# Side-chain changes in a minibinder against a general stress protein

The target was a general stress protein containing an FMN-binding split barrel domain, with the sequence: MDEKEIKKASLELLESAAAAYVTTIDHEGYPQTRCMFNLRNKRKFPKLVEIFENHTDDFMVLFTTNTSSSKISQIKKNPAVCAYYCKPDEFHGLMLSGNVEIVDDHRVREQIWHEGWERYYATGPNDPDHTVLRFLPTKAKGWYKGQAFKFEFTSTKRE

The starting design was a 71-residue minibinder: DDFDYKSMQLLQKFTNEDGIIFSRYLIKDKDGKKYYLSARYDPKTKEVVAMAKPVKGGKPRPVKIDYKYLQ

This is the structural model for those sequences.
């Protein structure tokens, strides 16, 4: 399989996986993993598709999370993150690695907001306990059709 | 803001690793209308960021809360 086919399959997995499994590094250097909403899932979050398709980086990911959570404290100390997506029955997995940033922009919080999130953020998109993360991965690794793969994302313009 | 602070009922409170207090309350205004109140309070600086949303629905709005009610 060539890299173009693998990148296409990886993007399709990202856009269809049920959840994101996100790993941060604690103060002792240990990985900490939890399940987070996969906002790239086109079926679950169709209103966000335009945001992702208009971004220059095909694999950019947004996350919603509680400001009070330990992952926010961990990210502030060490922004290195791994986000993992999979369809286990198909033996298809995608691990994205890079640094995450905290997005401090009320318009982004409002743009990603979905009805029913009041159960997590009782006072709406600008609840003080609502944080948006933006993740621009630099590396990808995974499994597809019985083969391991890896590729990198460049930060330079292509000519 | 026109809240009846005697009606304030703590629903959740959590202190993060930086000592920042995140809390959620049920509270009434002076007309008896009920709100969810969510607050982030830094005890070091006494800075408060708070939002209120009517329980029966309506737009959330920023509100000013004296840090003394969040201790």
């Amino acid at each position: 399989m060539d890299e173009k086919e693998i990148k296409k399959a990886s993007l399709e997995l990202l856009e269809s996986a049920a959840a994101a499994y996100v790993t941060t590094i604690d103060h002792e250097g240990y990985p900490q993993t939890r399940c987070m909403f996969n906002l790239r899932n086109k079926r679950k979050f169709p209103k966000l598709v335009e945001i992702f398709e208009n971004h220059t980086d095909d694999f950019m990911v947004l996350f919603t999370t509680n400001t009070s959570s330990s992952k926010i404290s961990q990210i502030k100390k060490n922004p290195a993150v791994c986000a993992y997506y999979c369809k286990p029955d198909e033996f298809h997995g995608l691990m994205l690695s890079g640094n995450v940033e905290i997005v401090d922009d009320h318009r982004v919080r409002e743009q990603i907001w979905h009805e029913g999130w009041e159960r997590y953020y009782a006072t709406g998109p600008n609840d003080p306990d609502h944080t948006v993360l933006r993740f621009l991965p630099t590396k990808a690794k995974g499994w597809y059709k019985g083969q391991a793969f890896k590729f990198e994302f460049t930060s330079t313009k292509r000519e | 803001d026109d809240f009846d602070y005697k009606s304030m009922q703590l629903l959740q409170k959590f202190t993060n690793e930086d000592g920042i207090i995140f809390s959620r309350y049920l509270i009434k205004d002076k007309d008896g209308k009920k709100y969810y109140l969510s607050a982030r309070y830094d005890p070091k600086t006494k800075e408060v960021v708070a939002m209120a949303k009517p329980v029966k629905g309506g737009k959330p709005r920023p509100v000013k809360i004296d840090y003394k009610y969040l201790q």

All structures and binding outcomes described here were computed, not measured.

The site lay mainly on two target loops, one bearing Thr67 and Ser68 and the other running from Ala122 to Asp129, with nearby helices supplying Ser73 and Glu118. The binder faced it with four strands. Its Phe14 and Phe22 lay against the first loop, while its Arg24, Ser38, Val49, Met51 and Pro60 met the region of the second, and its Lys53 formed a salt bridge with target Glu118. Every change was made in the binder, and each variant was built on and compared with the best design so far.

1. Introducing tryptophan in place of Phe22, with leucine in place of both Val49 and Ala52, lowered the predicted affinity. Phe22 had rested against target Thr67, Ser68 and Asp129, and Val49 against Pro128. All three side chains grew, so crowding was plausible, but the variant could not be placed reliably on the target. It was dropped.

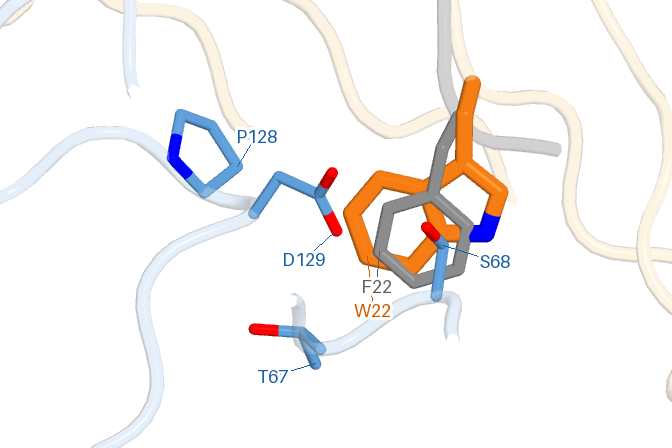
Tryptophan in place of Phe22 near target Thr67, Ser68, Pro128 and Asp129, with the old side chain gray, the new one orange and target residues blue. Only one of the repeated predictions is pictured each time, with dashes for its possible hydrogen bonds; the text counts only contacts that most of the models share.

2. The model indicated that lysine in place of Phe14 and methionine in place of Arg40 greatly strengthened the interface. On the first strand, Lys14 kept the packing against target Ser68 and added a hydrogen bond to its backbone. On the third, Met40 settled against target Pro128, a nonpolar ring that arginine had only grazed. Binder Ser38 also gained a hydrogen bond to target Thr123. Both changes were carried forward, though their separate effects were unknown.

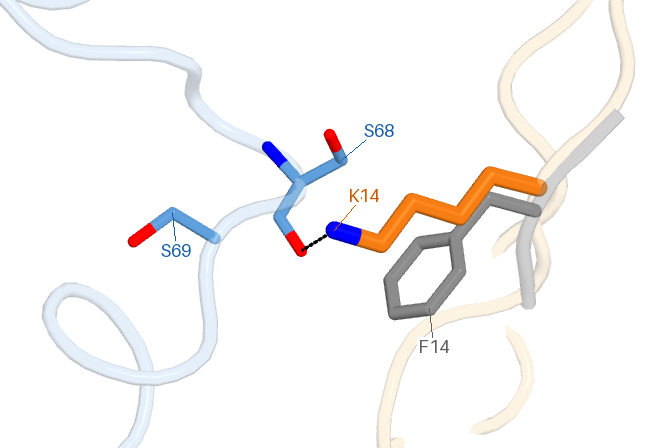
Lysine in place of Phe14, beside target Ser68 and Ser69.

3. With the best design so far as the baseline, aspartate in place of Ser38 sharply lowered the predicted affinity. This third-strand serine had donated or accepted hydrogen bonds with target Thr123 and Asp127 while lying against Pro128. No dependable binding geometry emerged for the variant, but a carboxylate here would probably repel Asp127. Serine was retained.

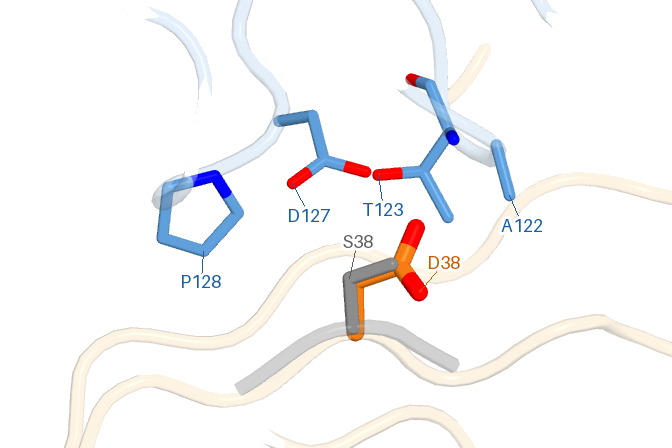
Aspartate in place of Ser38, laid onto the earlier design's pose, with target Ala122, Thr123, Asp127 and Pro128.

4. For the variant with tyrosine in place of Lys14, computed affinity was lower. The ring still lay against target Ser68, but the hydrogen bond to its backbone disappeared, as did the one between binder Ser38 and target Thr123. This suggested that a flexible hydrogen-bond donor suited the position better than an aromatic ring, and lysine stayed.

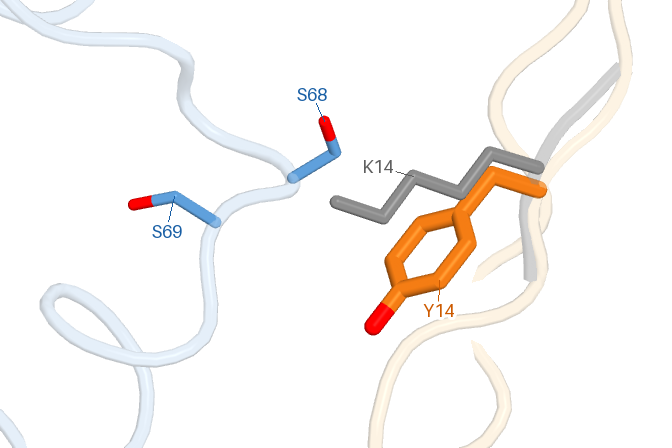
Tyrosine in place of Lys14, beside target Ser68 and Ser69.

5. Valine in place of Thr15, aspartate in place of Glu17 and lysine in place of Tyr36 together seemed to enhance the predicted affinity. The shorter loop residue Asp17 gave up hydrogen bonds to target His27 and Ser73 and simply leaned on Ser73. Val15 made no lasting target contact, and Lys36 only brushed the target. Binder Lys14, however, gained a hydrogen bond to target Ser68 and a salt bridge with Asp129, so the benefit may have been indirect. All three changes were kept.

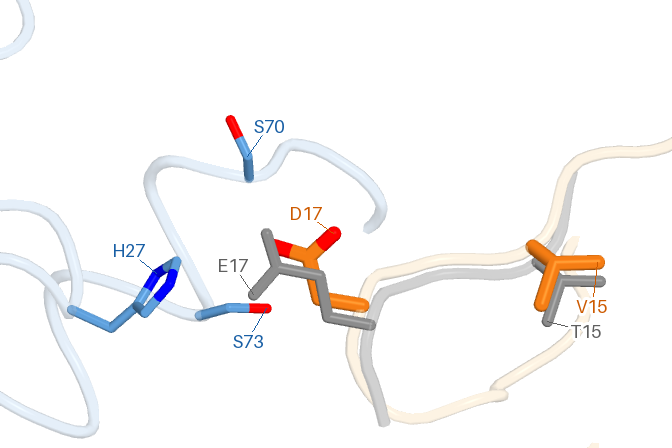
Aspartate in place of Glu17 and valine in place of Thr15, with target His27, Ser70 and Ser73.

6. Introducing threonine in place of Met51 left the predicted affinity about the same. This fourth-strand methionine had spanned target Thr123, Asn126 and Pro128. Threonine no longer reached Pro128 but hydrogen-bonded to the Asn126 backbone, which may have offset the lost packing. With no clear gain, methionine remained.

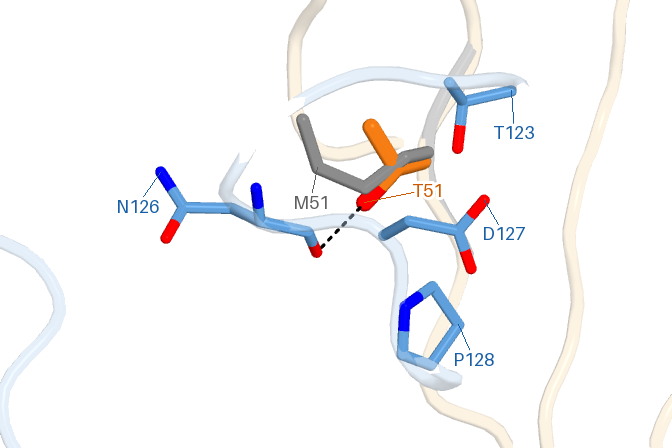
Threonine in place of Met51, with target Thr123, Asn126, Asp127 and Pro128.

7. According to the model, glutamate in place of Arg24 weakened the interface. From the second strand, arginine had hydrogen-bonded to the backbone of target Tyr120 and covered Ala122. Glutamate did neither and brought a negative charge close to Asp127, a likely source of repulsion. Binder Ser38 also lost its packing against target Pro128. The change was rejected.

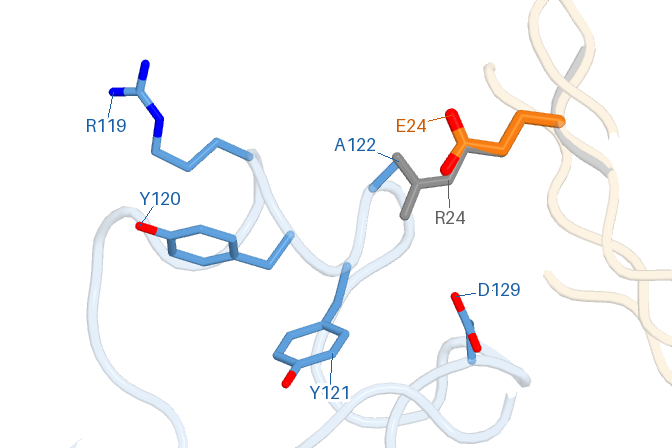
Glutamate in place of Arg24, with target Arg119, Tyr120, Tyr121, Ala122 and Asp129.

8. Relative to the best design so far, glutamine in place of Asp17 and arginine in place of Lys53 lowered the computed affinity. Gln17 restored hydrogen bonds to target His27 and Ser73. Arg53, on the fourth strand, bonded to the backbone of target Ala122 but touched Glu118 without forming lysine's salt bridge. Losing that ion pair may have outweighed the new bonds, although neither change was tested alone. Neither was kept.

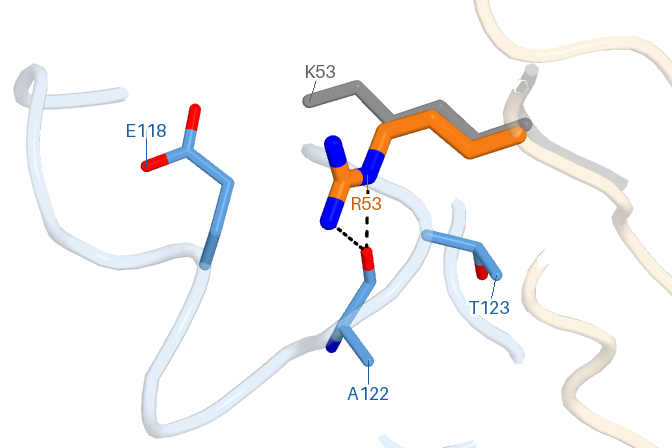
Arginine in place of Lys53, with target Glu118, Ala122 and Thr123.

9. The variant with histidine in place of Phe22 had a much lower predicted affinity. The smaller, more polar ring on the second strand kept contact with target Asp129 but left Thr67 and Ser68. Binder Lys14 lost its bonds to target Ser68 and Asp129, and binder Ser38 its bond to Thr123. Phenylalanine thus appeared both to bridge the target loops and to support neighbouring polar contacts, and it was retained.

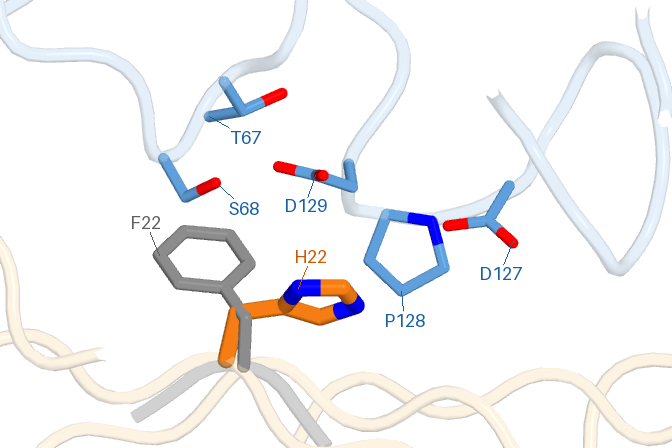
Histidine in place of Phe22, with target Thr67, Ser68, Asp127, Pro128 and Asp129.

10. Tyrosine in place of Asp17, threonine in place of Leu37 and glycine in place of Ala52 appeared to diminish the modelled affinity greatly. Asp17 had lain against target Ser73, while the two strand residues had scarcely met Thr123. The variant's position on the target was too uncertain for contacts to explain the result. Glycine often destabilizes strands, so damage to the binder's own sheet was one possibility. The variant was discarded.

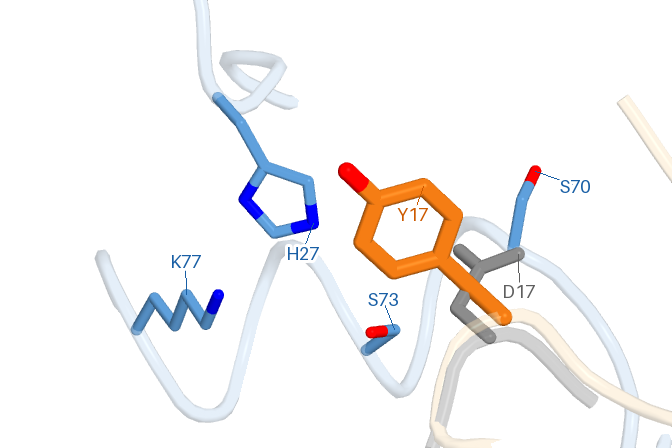
Tyrosine in place of Asp17, with target His27, Ser70, Ser73 and Lys77.

11. Introducing asparagine in place of Phe22, methionine in place of Arg24 and serine in place of Pro60 greatly reduced the predicted affinity. Asn22 did not reach target Thr67. Met24 kept the contact with Ala122 but not the bond to Tyr120, and Ser60, in a binder loop, traded packing for a bond to the Thr123 backbone. Binder Lys14 and Ser38 also lost contacts. The resemblance to the histidine variant implicated position 22 without proving it responsible. None of the changes was kept.

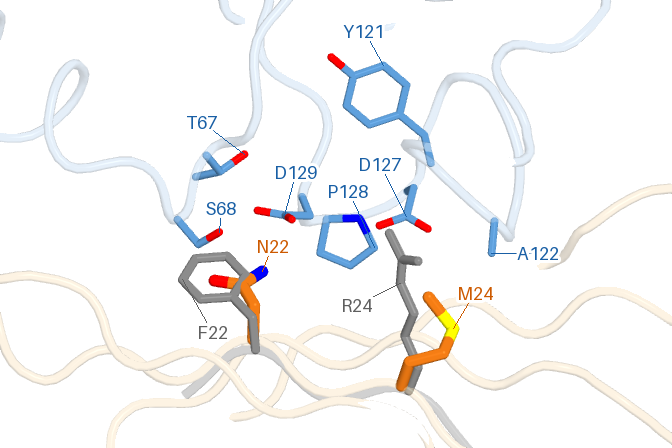
Asparagine in place of Phe22 and methionine in place of Arg24, with target Thr67, Ser68, Ala122, Asp127 and Asp129.

12. In the model, isoleucine in place of Lys14 and leucine in place of Met40 weakened the interface severely. Isoleucine could lie against target Ser68 but could neither hydrogen-bond to it nor pair with Asp129. The shorter, branched Leu40 only skimmed target Pro128. A new hydrogen bond from binder Asp18 to target Ser73 evidently did not compensate, and both earlier residues stayed.

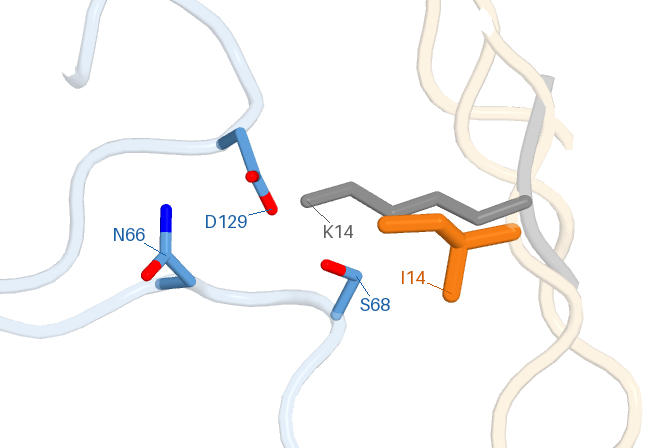
Isoleucine in place of Lys14, with target Asn66, Ser68 and Asp129.

13. Against the best design so far, glutamine in place of both Asn16 and Asp17, with arginine in place of Ala52, lowered the predicted affinity. Gln16 lay against target Ser68 as asparagine had, Gln17 shifted from Ser73 to His27, and Arg52 remained marginal. Binder Arg24 exchanged its bond to target Tyr120 for a salt bridge with Asp127, and binder Met40 reached Thr67. However, binder Phe22 left Thr67 and Lys14 lost its pairing with target Asp129, which may have cost more. The variant was dropped.

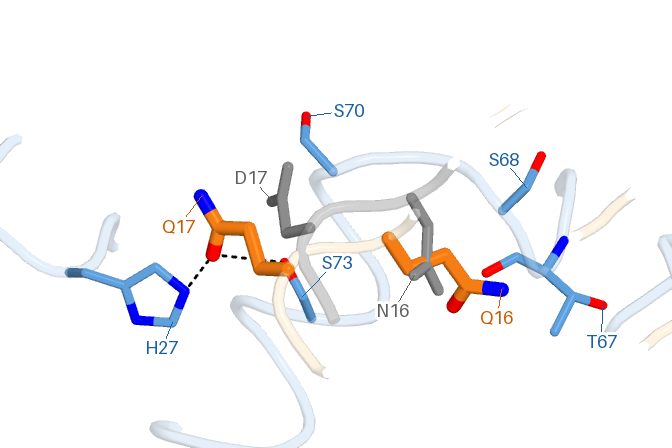
Glutamine in place of Asp17 and Asn16, with target His27, Thr67, Ser68, Ser70 and Ser73.

14. For the variant with leucine in place of Phe22 and tryptophan in place of Ser38, computed affinity was far lower. No trustworthy arrangement of the complex was found. Tryptophan was probably too large for the space serine had occupied among target Thr123, Asp127 and Pro128, but removal of the ring at position 22 could also have contributed. Both changes were rejected.

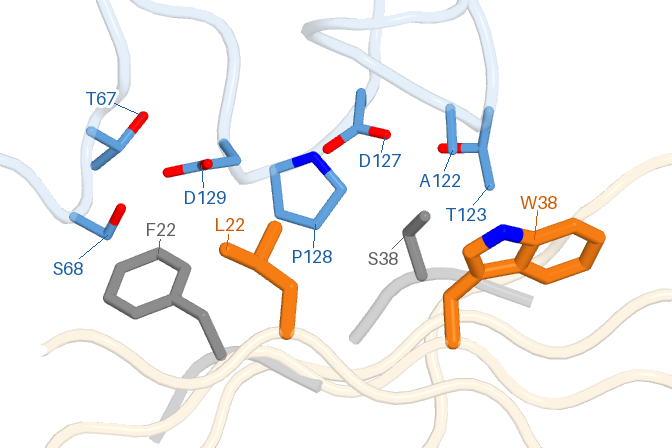
Tryptophan in place of Ser38 and leucine in place of Phe22, with target Thr67, Ser68, Thr123, Asp127, Pro128 and Asp129.

15. Tyrosine in place of Arg24 and valine in place of Pro60 seemed to leave the predicted affinity intact. Tyr24 covered target Ala122 and hydrogen-bonded to Asp127 instead of Tyr120, while binder Ser38 lost its own bond to Asp127. Val60 lay against target Thr123 much as proline had. The exchanges apparently balanced, and the best design so far was unchanged.

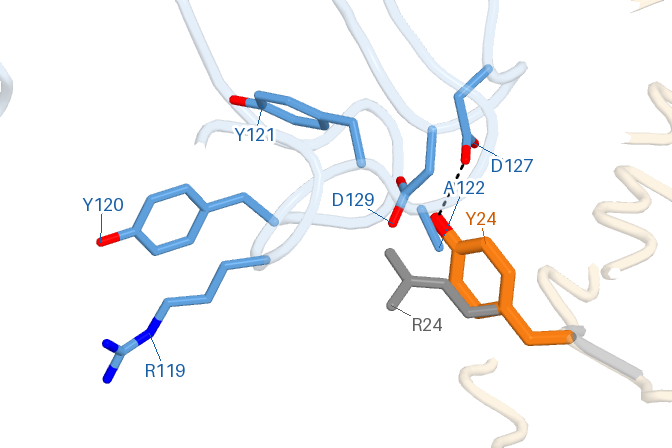
Tyrosine in place of Arg24, with target Tyr120, Tyr121, Ala122, Asp127 and Asp129.

16. Introducing leucine in place of Arg24 raised the predicted affinity. Leucine kept the packing against target Ala122, although the bond to the Tyr120 backbone was lost, along with that between binder Ser38 and target Thr123. The contacts alone did not explain the gain. A compact nonpolar group may cover alanine without the cost of stripping water from a charge. Leu24 was carried forward.

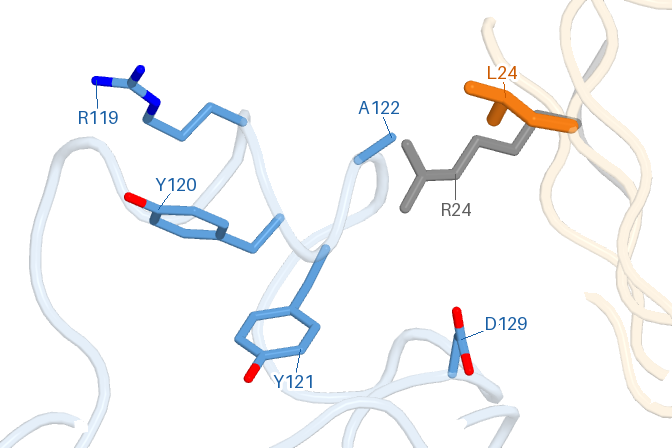
Leucine in place of Arg24, with target Arg119, Tyr120, Tyr121, Ala122 and Asp129.

17. The model indicated that glutamine in place of Lys14 and glutamate in place of Lys56 weakened the interface. Gln14 preserved the hydrogen bond to target Ser68 but, being neutral, could not form a salt bridge with Asp129. Loop position 56 had no persistent target contact before or after. The lost ion pair was the simplest explanation, though the added negative charge might also have mattered. Both lysines were retained.

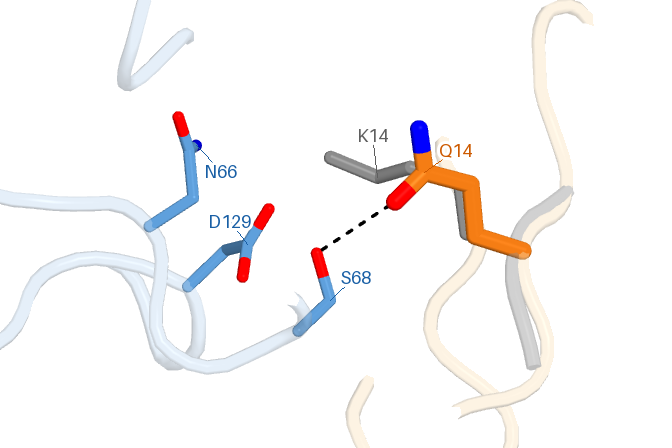
Glutamine in place of Lys14, with target Asn66, Ser68 and Asp129.

18. With the best design so far as the baseline, leucine in place of Phe22 and lysine in place of Ala39 lowered the predicted affinity sharply. Leu22 met target Ser68 and Asp129 but missed Thr67, while third-strand Lys39, like alanine, hardly reached Pro128. Binder Lys14, Asp17 and Asp18 gained contacts with target Ser68, Ser70 and Ser73, respectively. These apparently did not make up for the lost ring, although Lys39 could have shared the blame. The variant was discarded.

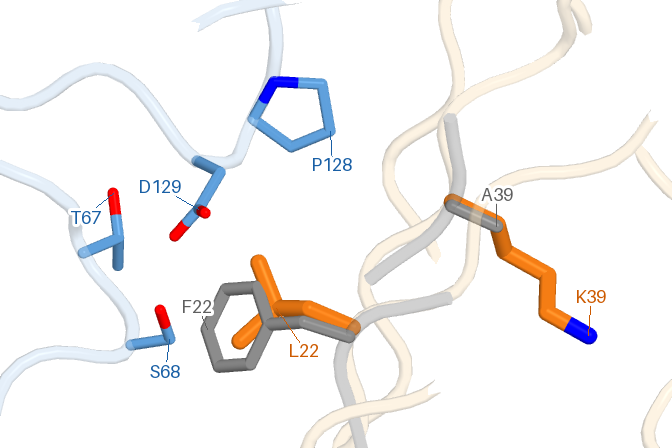
Leucine in place of Phe22 and lysine in place of Ala39, with target Thr67, Ser68, Pro128 and Asp129.

19. The variant with phenylalanine in place of Leu37, glutamate in place of Ser38 and alanine in place of Pro60 had a far lower computed affinity. Glu38 replaced serine's hydrogen bond with a negative charge near target Asp127 and Asp129. Phe37 had no stable target contact, Ala60 largely withdrew from Thr123, and binder Lys53 lost its salt bridge with target Glu118. Repulsion at position 38 was a likely contributor, in keeping with the aspartate variant. None of the changes was kept.

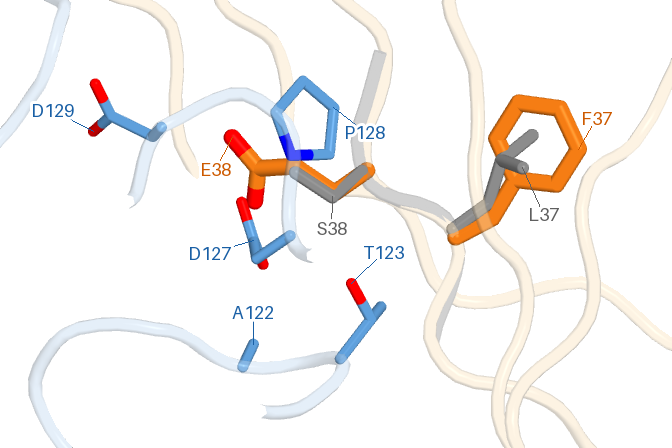
Glutamate in place of Ser38 and phenylalanine in place of Leu37, with target Ala122, Thr123, Asp127, Pro128 and Asp129.

The best design overall was variant 16, which carried Lys14, Val15, Asp17, Leu24, Lys36 and Met40. Its interface was modelled with confidence, and it was predicted to bind far better than the starting design. Its sequence was: DDFDYKSMQLLQKKVNDDGIIFSLYLIKDKDGKKYKLSAMYDPKTKEVVAMAKPVKGGKPRPVKIDYKYLQ

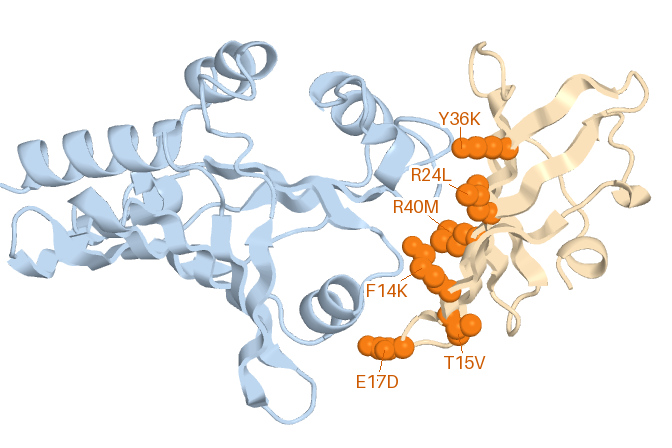
The final complex, with the target pale blue, the binder pale orange and the side chains that differ from the starting design as orange spheres.

The predictions favored a binder that met this target's acidic residues with positive or neutral polar groups and covered the surface between them with well-fitted nonpolar side chains. Three binder positions stood out. Position 22 called for phenylalanine, spanning target Thr67, Ser68 and Asp129, and every variant that replaced it fared worse. Position 14 called for lysine, which could bond to target Ser68 and pair with Asp129. Position 38 called for a small, uncharged hydrogen-bonding residue, here serine, beside target Asp127.

Around these, the predictions favored binder Leu24 over target Ala122, Met40 against Pro128 and Lys53 paired with Glu118, although only the leucine was tested alone. Binder position 51 accepted methionine or threonine, and position 60 appeared to accept proline or valine against target Thr123. They disfavored acidic side chains at binder positions 24 and 38, and probably bulk at 38. Additional hydrogen bonds toward target His27 and Ser73 were no substitute for the central contacts.